Substitutions in a minibinder directed at a Pseudomonas cytoplasmic protein

An aspartate, placed where a strand turns into a loop, marks the site on this cytoplasmic protein from Pseudomonas. Around it lie further loops and a helix bearing both glutamates and isoleucines. The 66-residue binder meets this surface mainly with its second and third helices. All structures and outcomes described here come from prediction, and none is measured.

Target sequence: MNHFDTELEKSLKTDNIHYERLPKKDEENLINKIQQKITFSGSQINWKILQNATDLSHIDKSLAFSEISEKLNSLGVQRVIFLGDSAIEYAYSIAIADLRRALDIFAEFPQHTYIFPEQLHWIACLAFEGHIDYADLPYDEA

Starting binder, the first working design: GKRQFDDDDARELHRIVVPYFRERGFDAYLRHFSEVFDALLEERGLRIRLRALRKFPRAVLEALLS

The two are predicted to dock like this:
């Protein structure tokens, strides 16, 4: 486990955040699902083709994180996945009650952080250059 | 269409990107990595998927911090 994950988990534990580091098999399944449902434009999600895409980059970061938290809470999910593309090696499952504090912690790492429920019917990204976006994704048909 | 970013592309771009940011400093990496990387992808007609995005930027970051 690299030093970024070590620092992340130390911060999560210090704040009593209920988290699980995902097994690599589960992480691989999530990566596959993202690749199936989301088109990238360069190194970034192609937000313009997604439903209800919202750009929060122009508002105060605290307000943006509150809006993201409100959206995820409104979905009725118990846990939210945090998956980074650079510094953080593992994906993490975070209890919904701890979501707002987890956003502050993950945002400090030099990476794009993807935030989504396991069902992947909604996704947000915190880009380390300051962009904050979210969008709806199609529900899976059973 | 664009061609998928592969391991040969990763090796080539690593040789460009790491020296570029070593000369300019880590703060430049934090502000501009995505911009520089996206320009290189566009110049070469490459698209990249999340799996490669979790490998290549990390390799660059590790090299810059070593």
């Amino acid at each position: 486990m690299n030093h970024f994950d070590t620092e992340l988990e130390k911060s999560l534990k210090t704040d009593n955040i209920h988290y699980e580091r995902l097994p690599k098999k589960d992480e691989e399944n999530l990566i596959n699902k993202i690749q199936q449902k989301i088109t990238f434009s360069g190194s970034q999600i192609n937000w313009k083709i997604l439903q209800n895409a919202t750009d929060l980059s122009h508002i105060d970061k605290s307000l943006a994180f509150s809006e993201i938290s409100e959206k995820l809470n409104s979905l009725g999910v118990q846990r939210v996945i945090f998956l980074g593309d650079s510094a953080i090696e593992y994906a993490y499952s975070i209890a919904i009650a701890d979501l707002r504090r987890a956003l502050d912690i993950f945002a400090e790492f030099p990476q794009h952080t993807y935030i989504f429920p396991e069902q992947l019917h909604w996704i947000a990204c915190l880009a380390f250059e300051g962009h904050i976006d979210y969008a709806d994704l199609p529900y899976d048909e059973a | 269409g664009k061609r998928q970013f592969d391991d040969d592309d990763a090796r080539e771009l690593h040789r460009i990107v790491v020296p570029y940011f070593r000369e300019r400093g880590f703060d430049a990496y934090l502000r501009h990595f995505s911009e520089v990387f996206d320009a290189l992808l566009e110049e070469r007609g490459l698209r990249i998927r999340l799996r490669a995005l979790r490998k290549f930027p990390r390799a660059v970051l590790e090299a810059l911090l070593s």

1. Leu30→Tyr + Arg49→Ser. Binder Leu30, in helix 2, rests against target Pro110, and Arg49, in the loop before helix 3, against target Gln35. The mutant ranks lower than the working design and is dropped. Tyr30 adds contact with target Phe128, but Ser49 only grazes Gln35, and binder Leu50 loses target Phe40 and Tyr114. Loosening near the loop may outweigh the new aromatic contact.

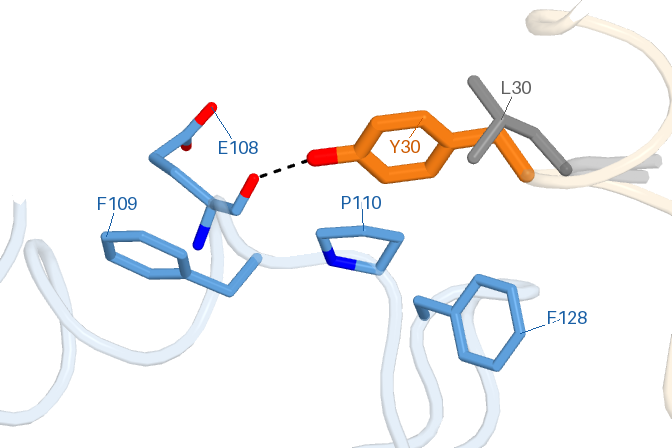
Leu30→Tyr near target Glu108, Phe109, Pro110 and Phe128, with the old side chain gray, the new one orange and target residues blue. Dashes in these pictures mark polar contacts in a single prediction; the text follows the consensus of the predictions, so the two can differ.

2. Arg54→Thr. This helix 3 arginine forms a salt bridge with target Glu27, lies along Ile31, Leu83 and Asp85, and hydrogen-bonds to the backbone of Gly84 and Glu89, with the like-charged Lys24 nearby. The substitution is predicted to destabilize the complex strongly. Thr54 merely brushes Ile31 and Asp85, apparently too short to span the site.

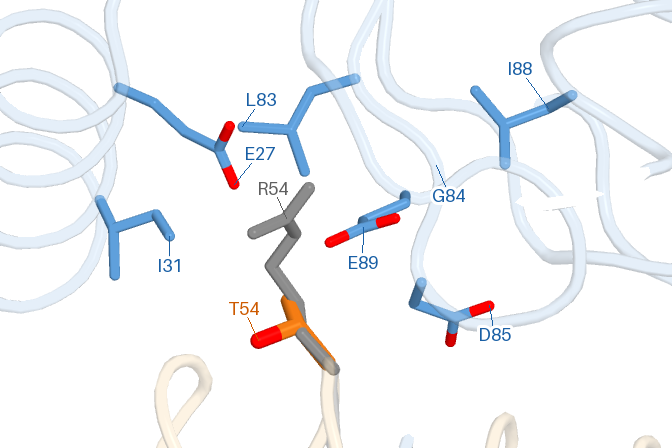
Arg54→Thr among target Glu27, Ile31, Leu83, Gly84, Asp85 and Glu89.

3. Leu30→Met + Arg51→Met. Leu30 touches target Pro110. Arg51, in helix 3, pairs with target Glu28, leans on Ile31 and hydrogen-bonds to Asn32 and, through its own backbone, Gln35. The mutant is far inferior by the score. No reliable binding arrangement emerges, so contacts cannot explain the result or assign it to either methionine.

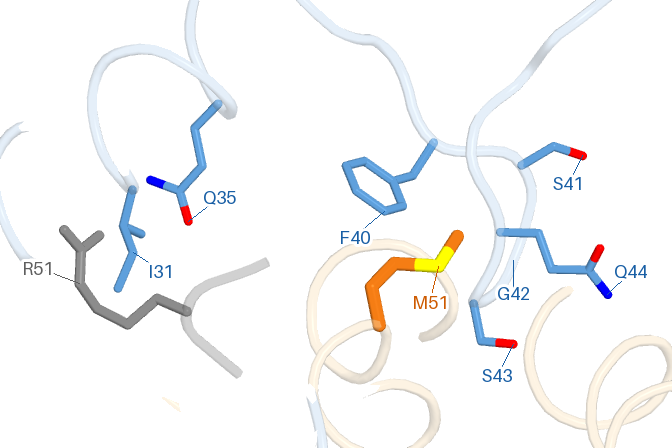
Arg51→Met, overlaid on the earlier pose, with target Ile31, Gln35, Phe40 and Ser43.

4. Ile48→Val + Leu65→Thr. Loop residue Ile48 skims target Phe40, Gly42 and Ser43, while Leu65, late in helix 3, lies against target Phe4. The pair is predicted to be deleterious. Val48 keeps the same faint contacts, whereas Thr65 has no lasting partner. Despite small gains elsewhere, losing hydrophobic cover on Phe4 is a plausible cause, though it is not tested alone.

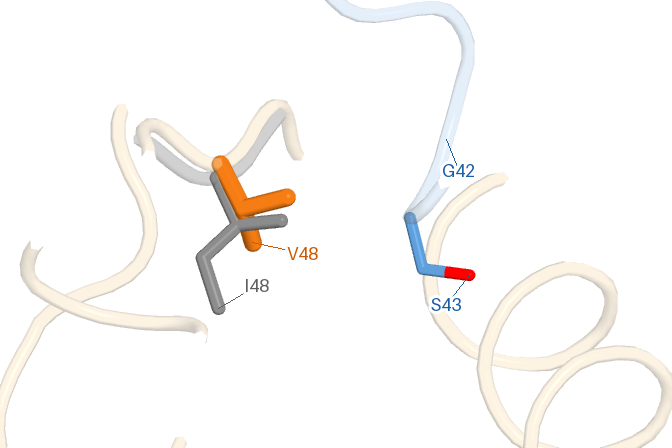
Ile48→Val beside target Gly42 and Ser43.

5. Leu50→His. At the start of helix 3, Leu50 nestles among target Ile31, Ile34, Gln35, Phe40 and Tyr114, its backbone hydrogen-bonded to Gln35. This mutant ranks far lower. The binder can no longer be placed with confidence, suggesting that a polar ring is a poor fit for this largely hydrophobic pocket.

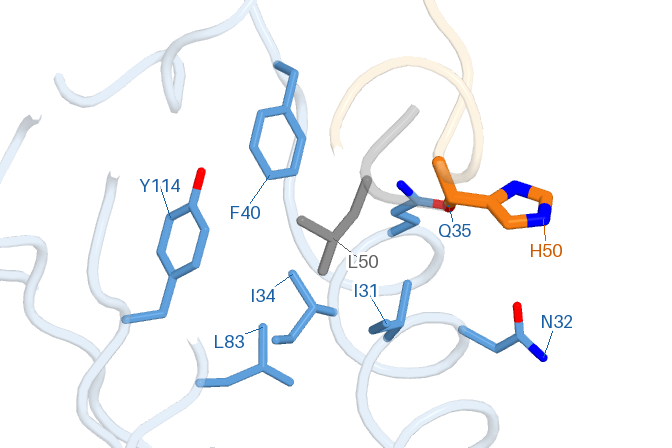
Leu50→His with target Ile31, Ile34, Gln35, Phe40, Leu83 and Tyr114.

6. Leu41→Ser. Leu41, in helix 2, covers target Gly42. Marked destabilization of the complex is predicted, and the binder's position becomes uncertain. Glycine leaves its backbone open to close packing, which serine may be too small to supply. Serine could also weaken the binder's helix.

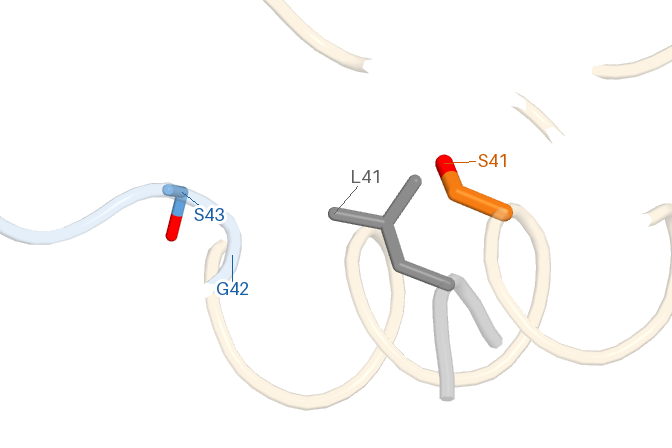
Leu41→Ser opposite target Gly42 and Ser43.

7. Ser34→Leu + Arg49→Lys. Ser34, in helix 2, hydrogen-bonds to target His112, and Arg49 touches target Gln35. By the score, the mutant is inferior. Leu34 presses against target His112 and Glu129 without a hydrogen bond, Lys49 retains Gln35, and binder Asp38 loses its packing with target Gly42. A nonpolar side chain may suit this polar patch poorly, although the lysine may share responsibility.

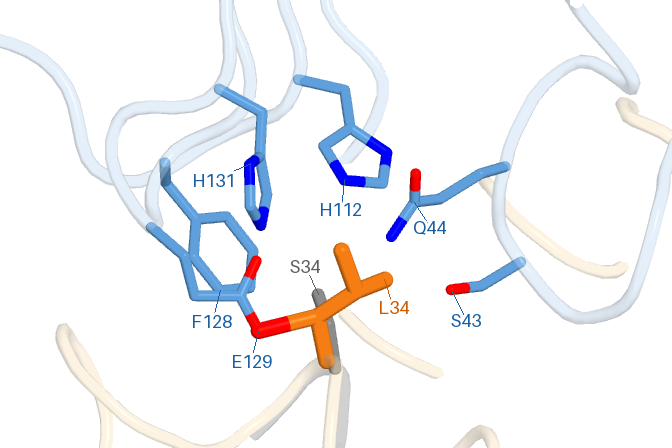
Ser34→Leu near target Ser43, Gln44, His112, Phe128 and Glu129.

8. Ser34→His + Arg58→Tyr. Ser34 bonds to target His112. Arg58, in helix 3, hydrogen-bonds to the backbone of target Ser86 and Ile88 and touches Ser86 and Glu89. The mutant ranks far higher and becomes the working design. In a shifted pose, His34 fits against target Gln44, His112, Phe128 and Glu129 and hydrogen-bonds to Asp85, His112 and Glu129. Tyr58 meets target Phe4, and binder Arg49 turns from target Gln35 to Glu28 and Asn32. A ring that both donates and accepts hydrogen bonds probably suits the polar patch, but the two contributions are not separated.

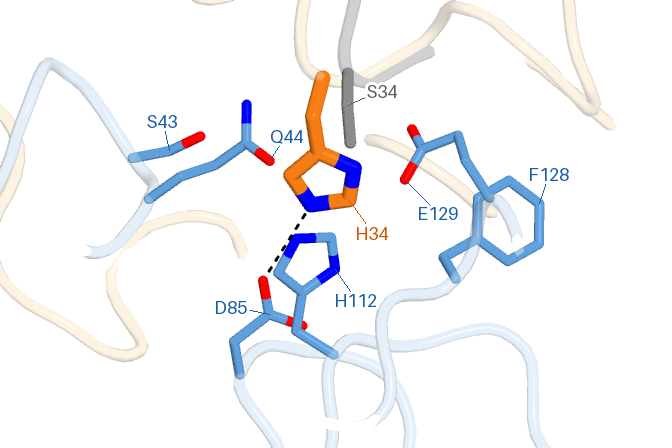
Ser34→His among target Ser43, Gln44, Asp85, His112, Phe128 and Glu129.

9. Leu41→Phe + Arg49→Phe. Leu41 sits over target Gly42, and Arg49 now has a salt bridge to target Glu28 and a hydrogen bond to Asn32. The combination is predicted to be strongly deleterious, and it yields no dependable model of the complex. Crowding at Gly42, loss of the arginine's polar bonds, or both may be responsible.

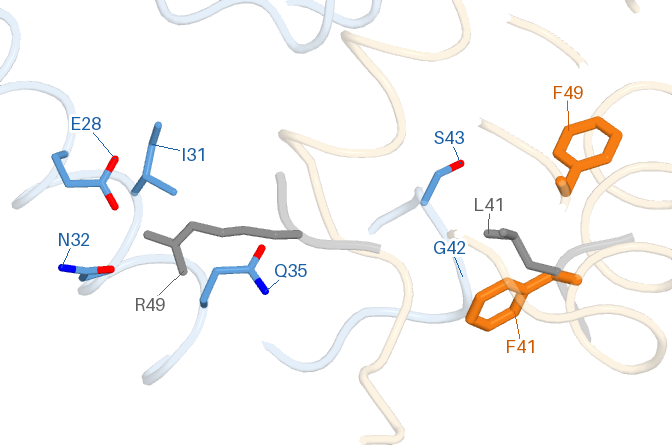
Leu41→Phe + Arg49→Phe, overlaid on the earlier pose, with target Glu28, Asn32, Gln35 and Gly42.

10. His34→Asp + Arg49→Asn. His34 bonds to target Asp85, His112 and Glu129, and Arg49 to target Glu28 and Asn32. The score places this mutant far below the working design. The pose moves, with Asn49 against target Gln35. Asp34 hydrogen-bonds to target Gln44 and His112 but brings its negative charge close to Glu129, so repulsion is a likely contributor.

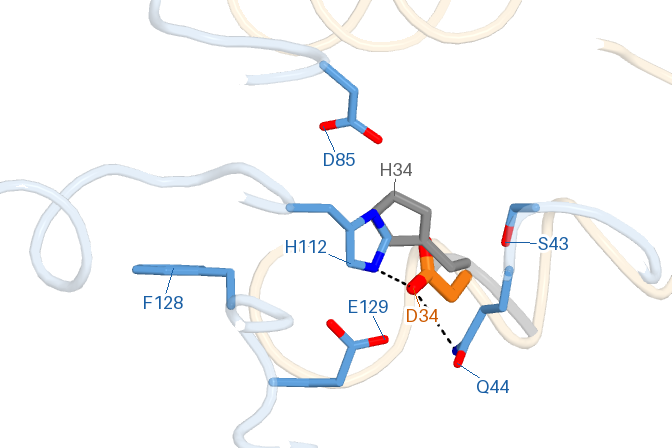
His34→Asp with target Gln44, Asp85, His112, Phe128 and Glu129.

11. Pro57→Lys. Pro57, within helix 3, touches target Ser86. The substitution is predicted to stabilize the complex and joins the working design. Lys57 lies along target Asp85 and Ser86 and forms a salt bridge with Asp85. As the pose shifts, binder Leu30 reaches target Pro110 and Phe128, binder Tyr29 and Phe33 leave Phe128, and His34 gains a hydrogen bond to target Ser43. The charge pair probably helps, as may removing proline from a helix.

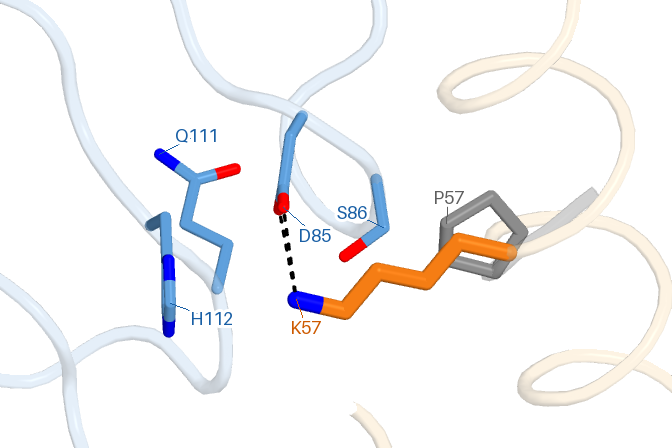
Pro57→Lys, with the previous binder overlaid on the new pose, near target Asp85, Ser86, Gln111 and His112.

12. Asp38→Trp. Asp38, in helix 2, contacts target Gly42 and Ser43 and hydrogen-bonds to both the backbone and the side chain of Ser43. The mutant is much inferior by the score. Trp38 lies against target Ser41 and Gly42 without those bonds, and His34 loses its bond to target His112. Bulk apparently cannot replace a carboxylate fitted to this loop.

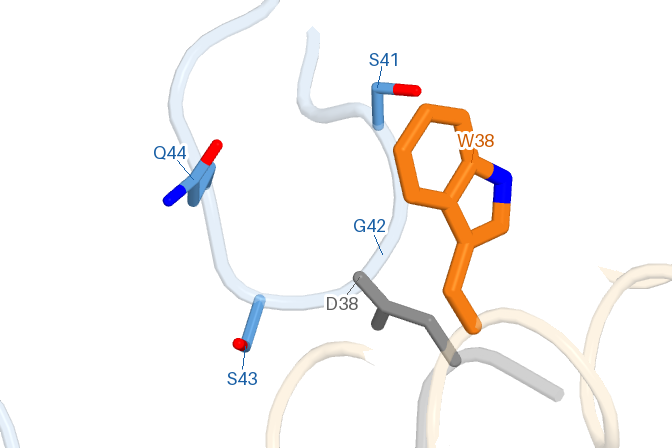
Asp38→Trp beside target Ser41, Gly42, Ser43 and Gln44.

13. Lys55→Arg + Lys57→Arg. In helix 3, Lys55 has no persistent target contact, while Lys57 pairs with target Asp85 and touches Ser86. The mutant ranks far lower. Arg55 stays unengaged, and Arg57 keeps the salt bridge and adds a hydrogen bond to Ser86. His34 loses its bond to target Ser43 as Asp38 gains one to target Gln44. These contacts do not explain so large a drop.

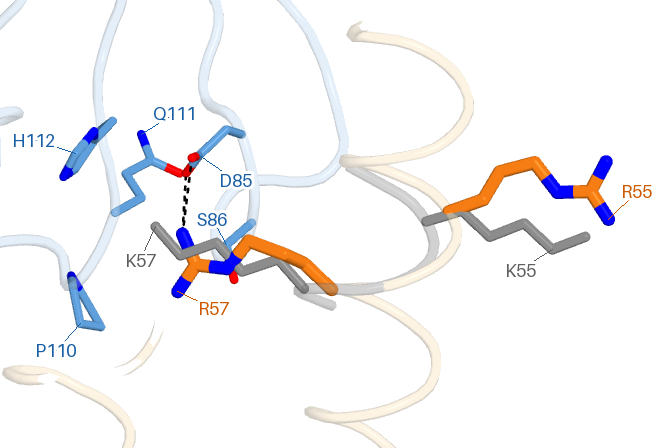
Lys55→Arg + Lys57→Arg with target Asp85, Ser86, Pro110, Gln111 and His112.

14. Arg49→Ile. In the current pose, this loop arginine again rests on target Gln35. The substitution is predicted to be deleterious. Ile49 preserves that contact, but His34 loses its hydrogen bond to target Asp85. The local contacts offer no clear cause, and a branched residue may subtly alter how the loop positions the helices.

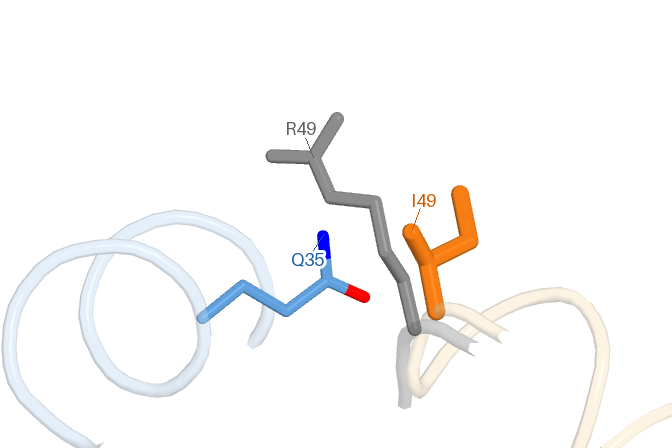
Arg49→Ile next to target Gln35.

15. Lys57→Glu. Lys57 contacts target Ser86 and forms the salt bridge with Asp85. The charge reversal is predicted to destabilize the complex greatly. No trustworthy pose remains, consistent with an attraction to Asp85 being replaced by repulsion.

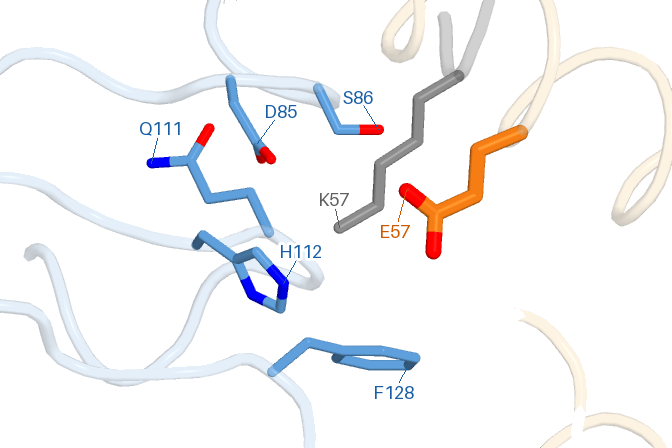
Lys57→Glu near target Asp85, Ser86, Gln111, His112 and Phe128.

16. Arg51→Asp + Arg54→Tyr. Arg51 engages target Ile31, Asn32 and Gln35, while Arg54 links target Glu27 to the backbone of Gly84 and Glu89. This mutant ranks lower. Asp51 keeps only Ile31. Tyr54 settles against target Asp85, Ser86 and Glu89 and bonds to the Ser86 backbone. The ring may partly make up for the arginine's contacts, but it supplies no charge for Glu27.

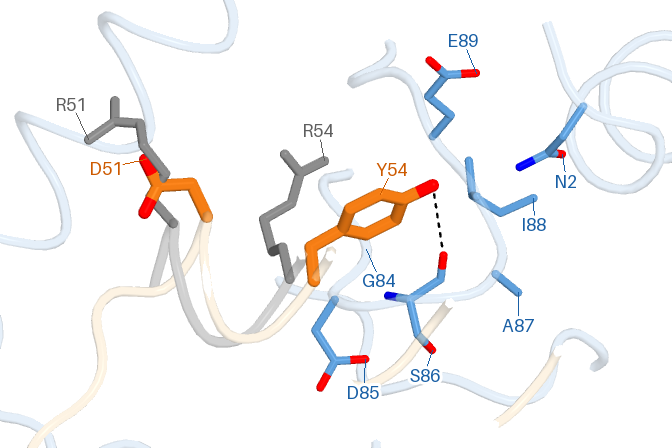
Arg51→Asp + Arg54→Tyr with target Gly84, Asp85, Ser86, Ile88 and Glu89.

17. Ile48→Glu + Leu50→Phe. Ile48 lightly brushes target Gly42 and Ser43, and Leu50 sits against target Ile31 and Ile34, its backbone bonded to Gln35. The predicted effect is severely deleterious, with no well-defined placement of the binder. Phenylalanine may overfill the pocket, although the new charge in the loop could also matter.

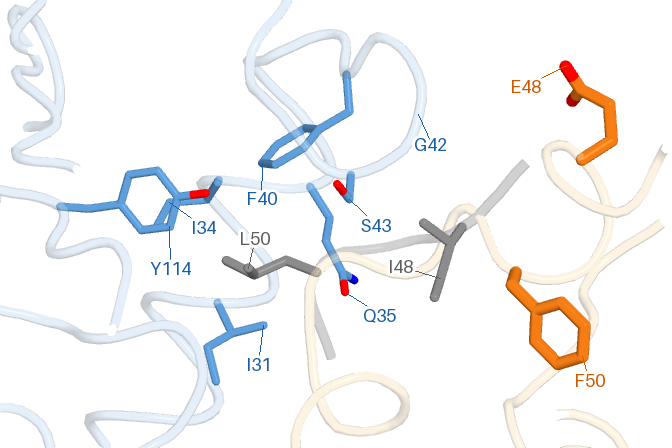
Ile48→Glu + Leu50→Phe, overlaid on the earlier pose, with target Ile31, Ile34, Phe40, Gly42 and Tyr114.

18. Tyr58→Trp. Tyr58 now lies against target Ser86. The substitution is predicted to be about neutral, and tyrosine is retained. Trp58 instead meets target Asn2, Phe4 and Ala87, suggesting that this part of the site accepts either aromatic ring, with one set of contacts traded for another.

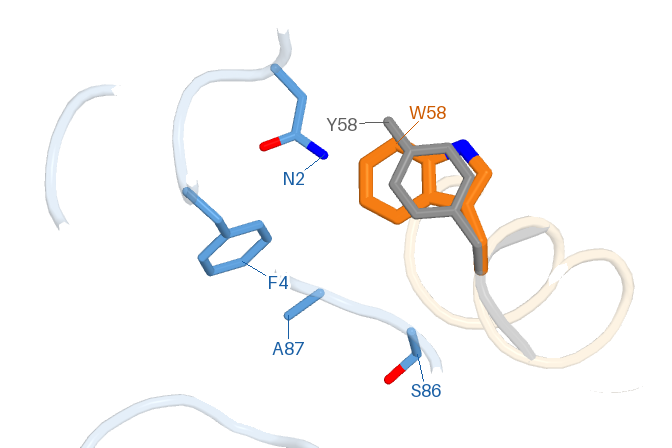
Tyr58→Trp among target Asn2, Phe4, Ser86 and Ala87.

19. Arg31→Asn + Arg51→Asn. Binder Arg31, in helix 2, only grazes target Glu129, while Arg51 touches target Ile31 and bonds to Asn32 and Gln35. The mutant ranks roughly level with the working design and is not adopted. Binder Asn31 remains marginal, and Asn51 keeps only the isoleucine contact. The lost bonds may be dispensable, or offset by new contacts from Asp38 to target Gln44 and from Tyr58 to target Asn2.

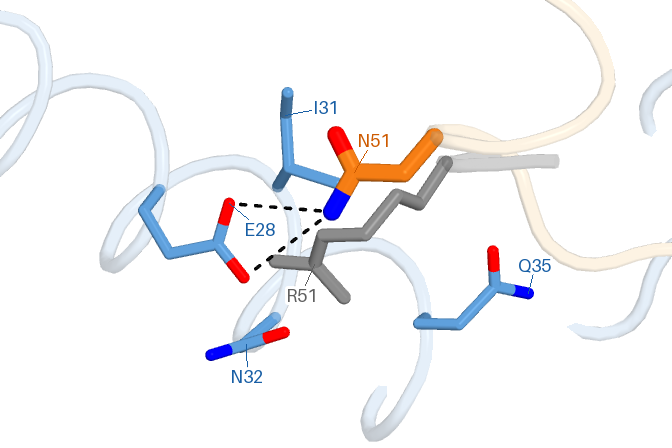
Arg51→Asn beside target Glu28, Ile31, Asn32 and Gln35.

The best design overall is mutant 11, which carries Ser34→His + Pro57→Lys + Arg58→Tyr. It ranks far higher than the starting binder, and its interface is predicted with confidence.

Final sequence: GKRQFDDDDARELHRIVVPYFRERGFDAYLRHFHEVFDALLEERGLRIRLRALRKFKYAVLEALLS

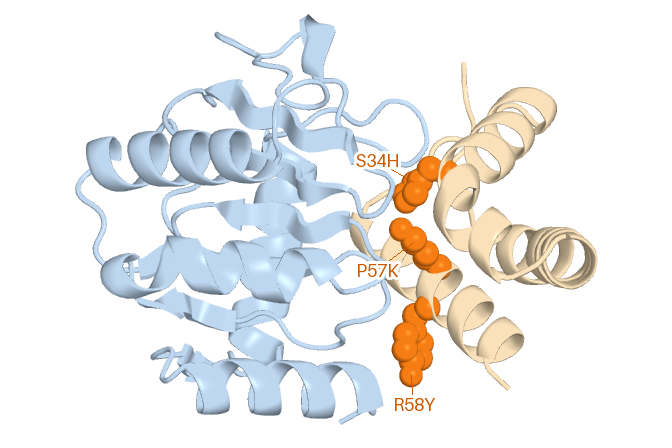
The whole final complex, with the target pale blue, the binder pale orange and the side chains that differ from the start as orange spheres.

The predictions favor a binder that engages target Asp85 from both helices. From helix 2, His34 hydrogen-bonds to target Ser43, Asp85 and His112. From helix 3, Lys57 supplies a salt bridge, and the long, positive Arg54 lies across Asp85 while joining target Glu27 to the backbone of Gly84 and Glu89. The predicted benefit of His34 is not separated from that of Tyr58, where tryptophan serves about equally. Positive charge at 57 is no guarantee, since arginines at 55 and 57 together rank far lower.

Around this centre, the models favor aspartate at binder position 38 to bond with target Ser43, leucine at 41 over target Gly42, and leucine at 50 against target Ile31 and Ile34. Arginine at 49 is preferred to isoleucine. Support for Leu30 against target Pro110 and Phe128, and for Leu65 against target Phe4, comes only from paired substitutions, and the contacts made by binder Phe37, Leu53 and Leu61 are untested. Binder positions 31 and 51 tolerate asparagine together. The predictions disfavor acidic residues facing target Asp85 or, probably, Glu129, a short side chain at 54, a bulky ring at 38, and polar replacements for the leucines at 41 and 50. Phenylalanine at those last two positions also appears unfavorable, though each is tried only alongside another substitution.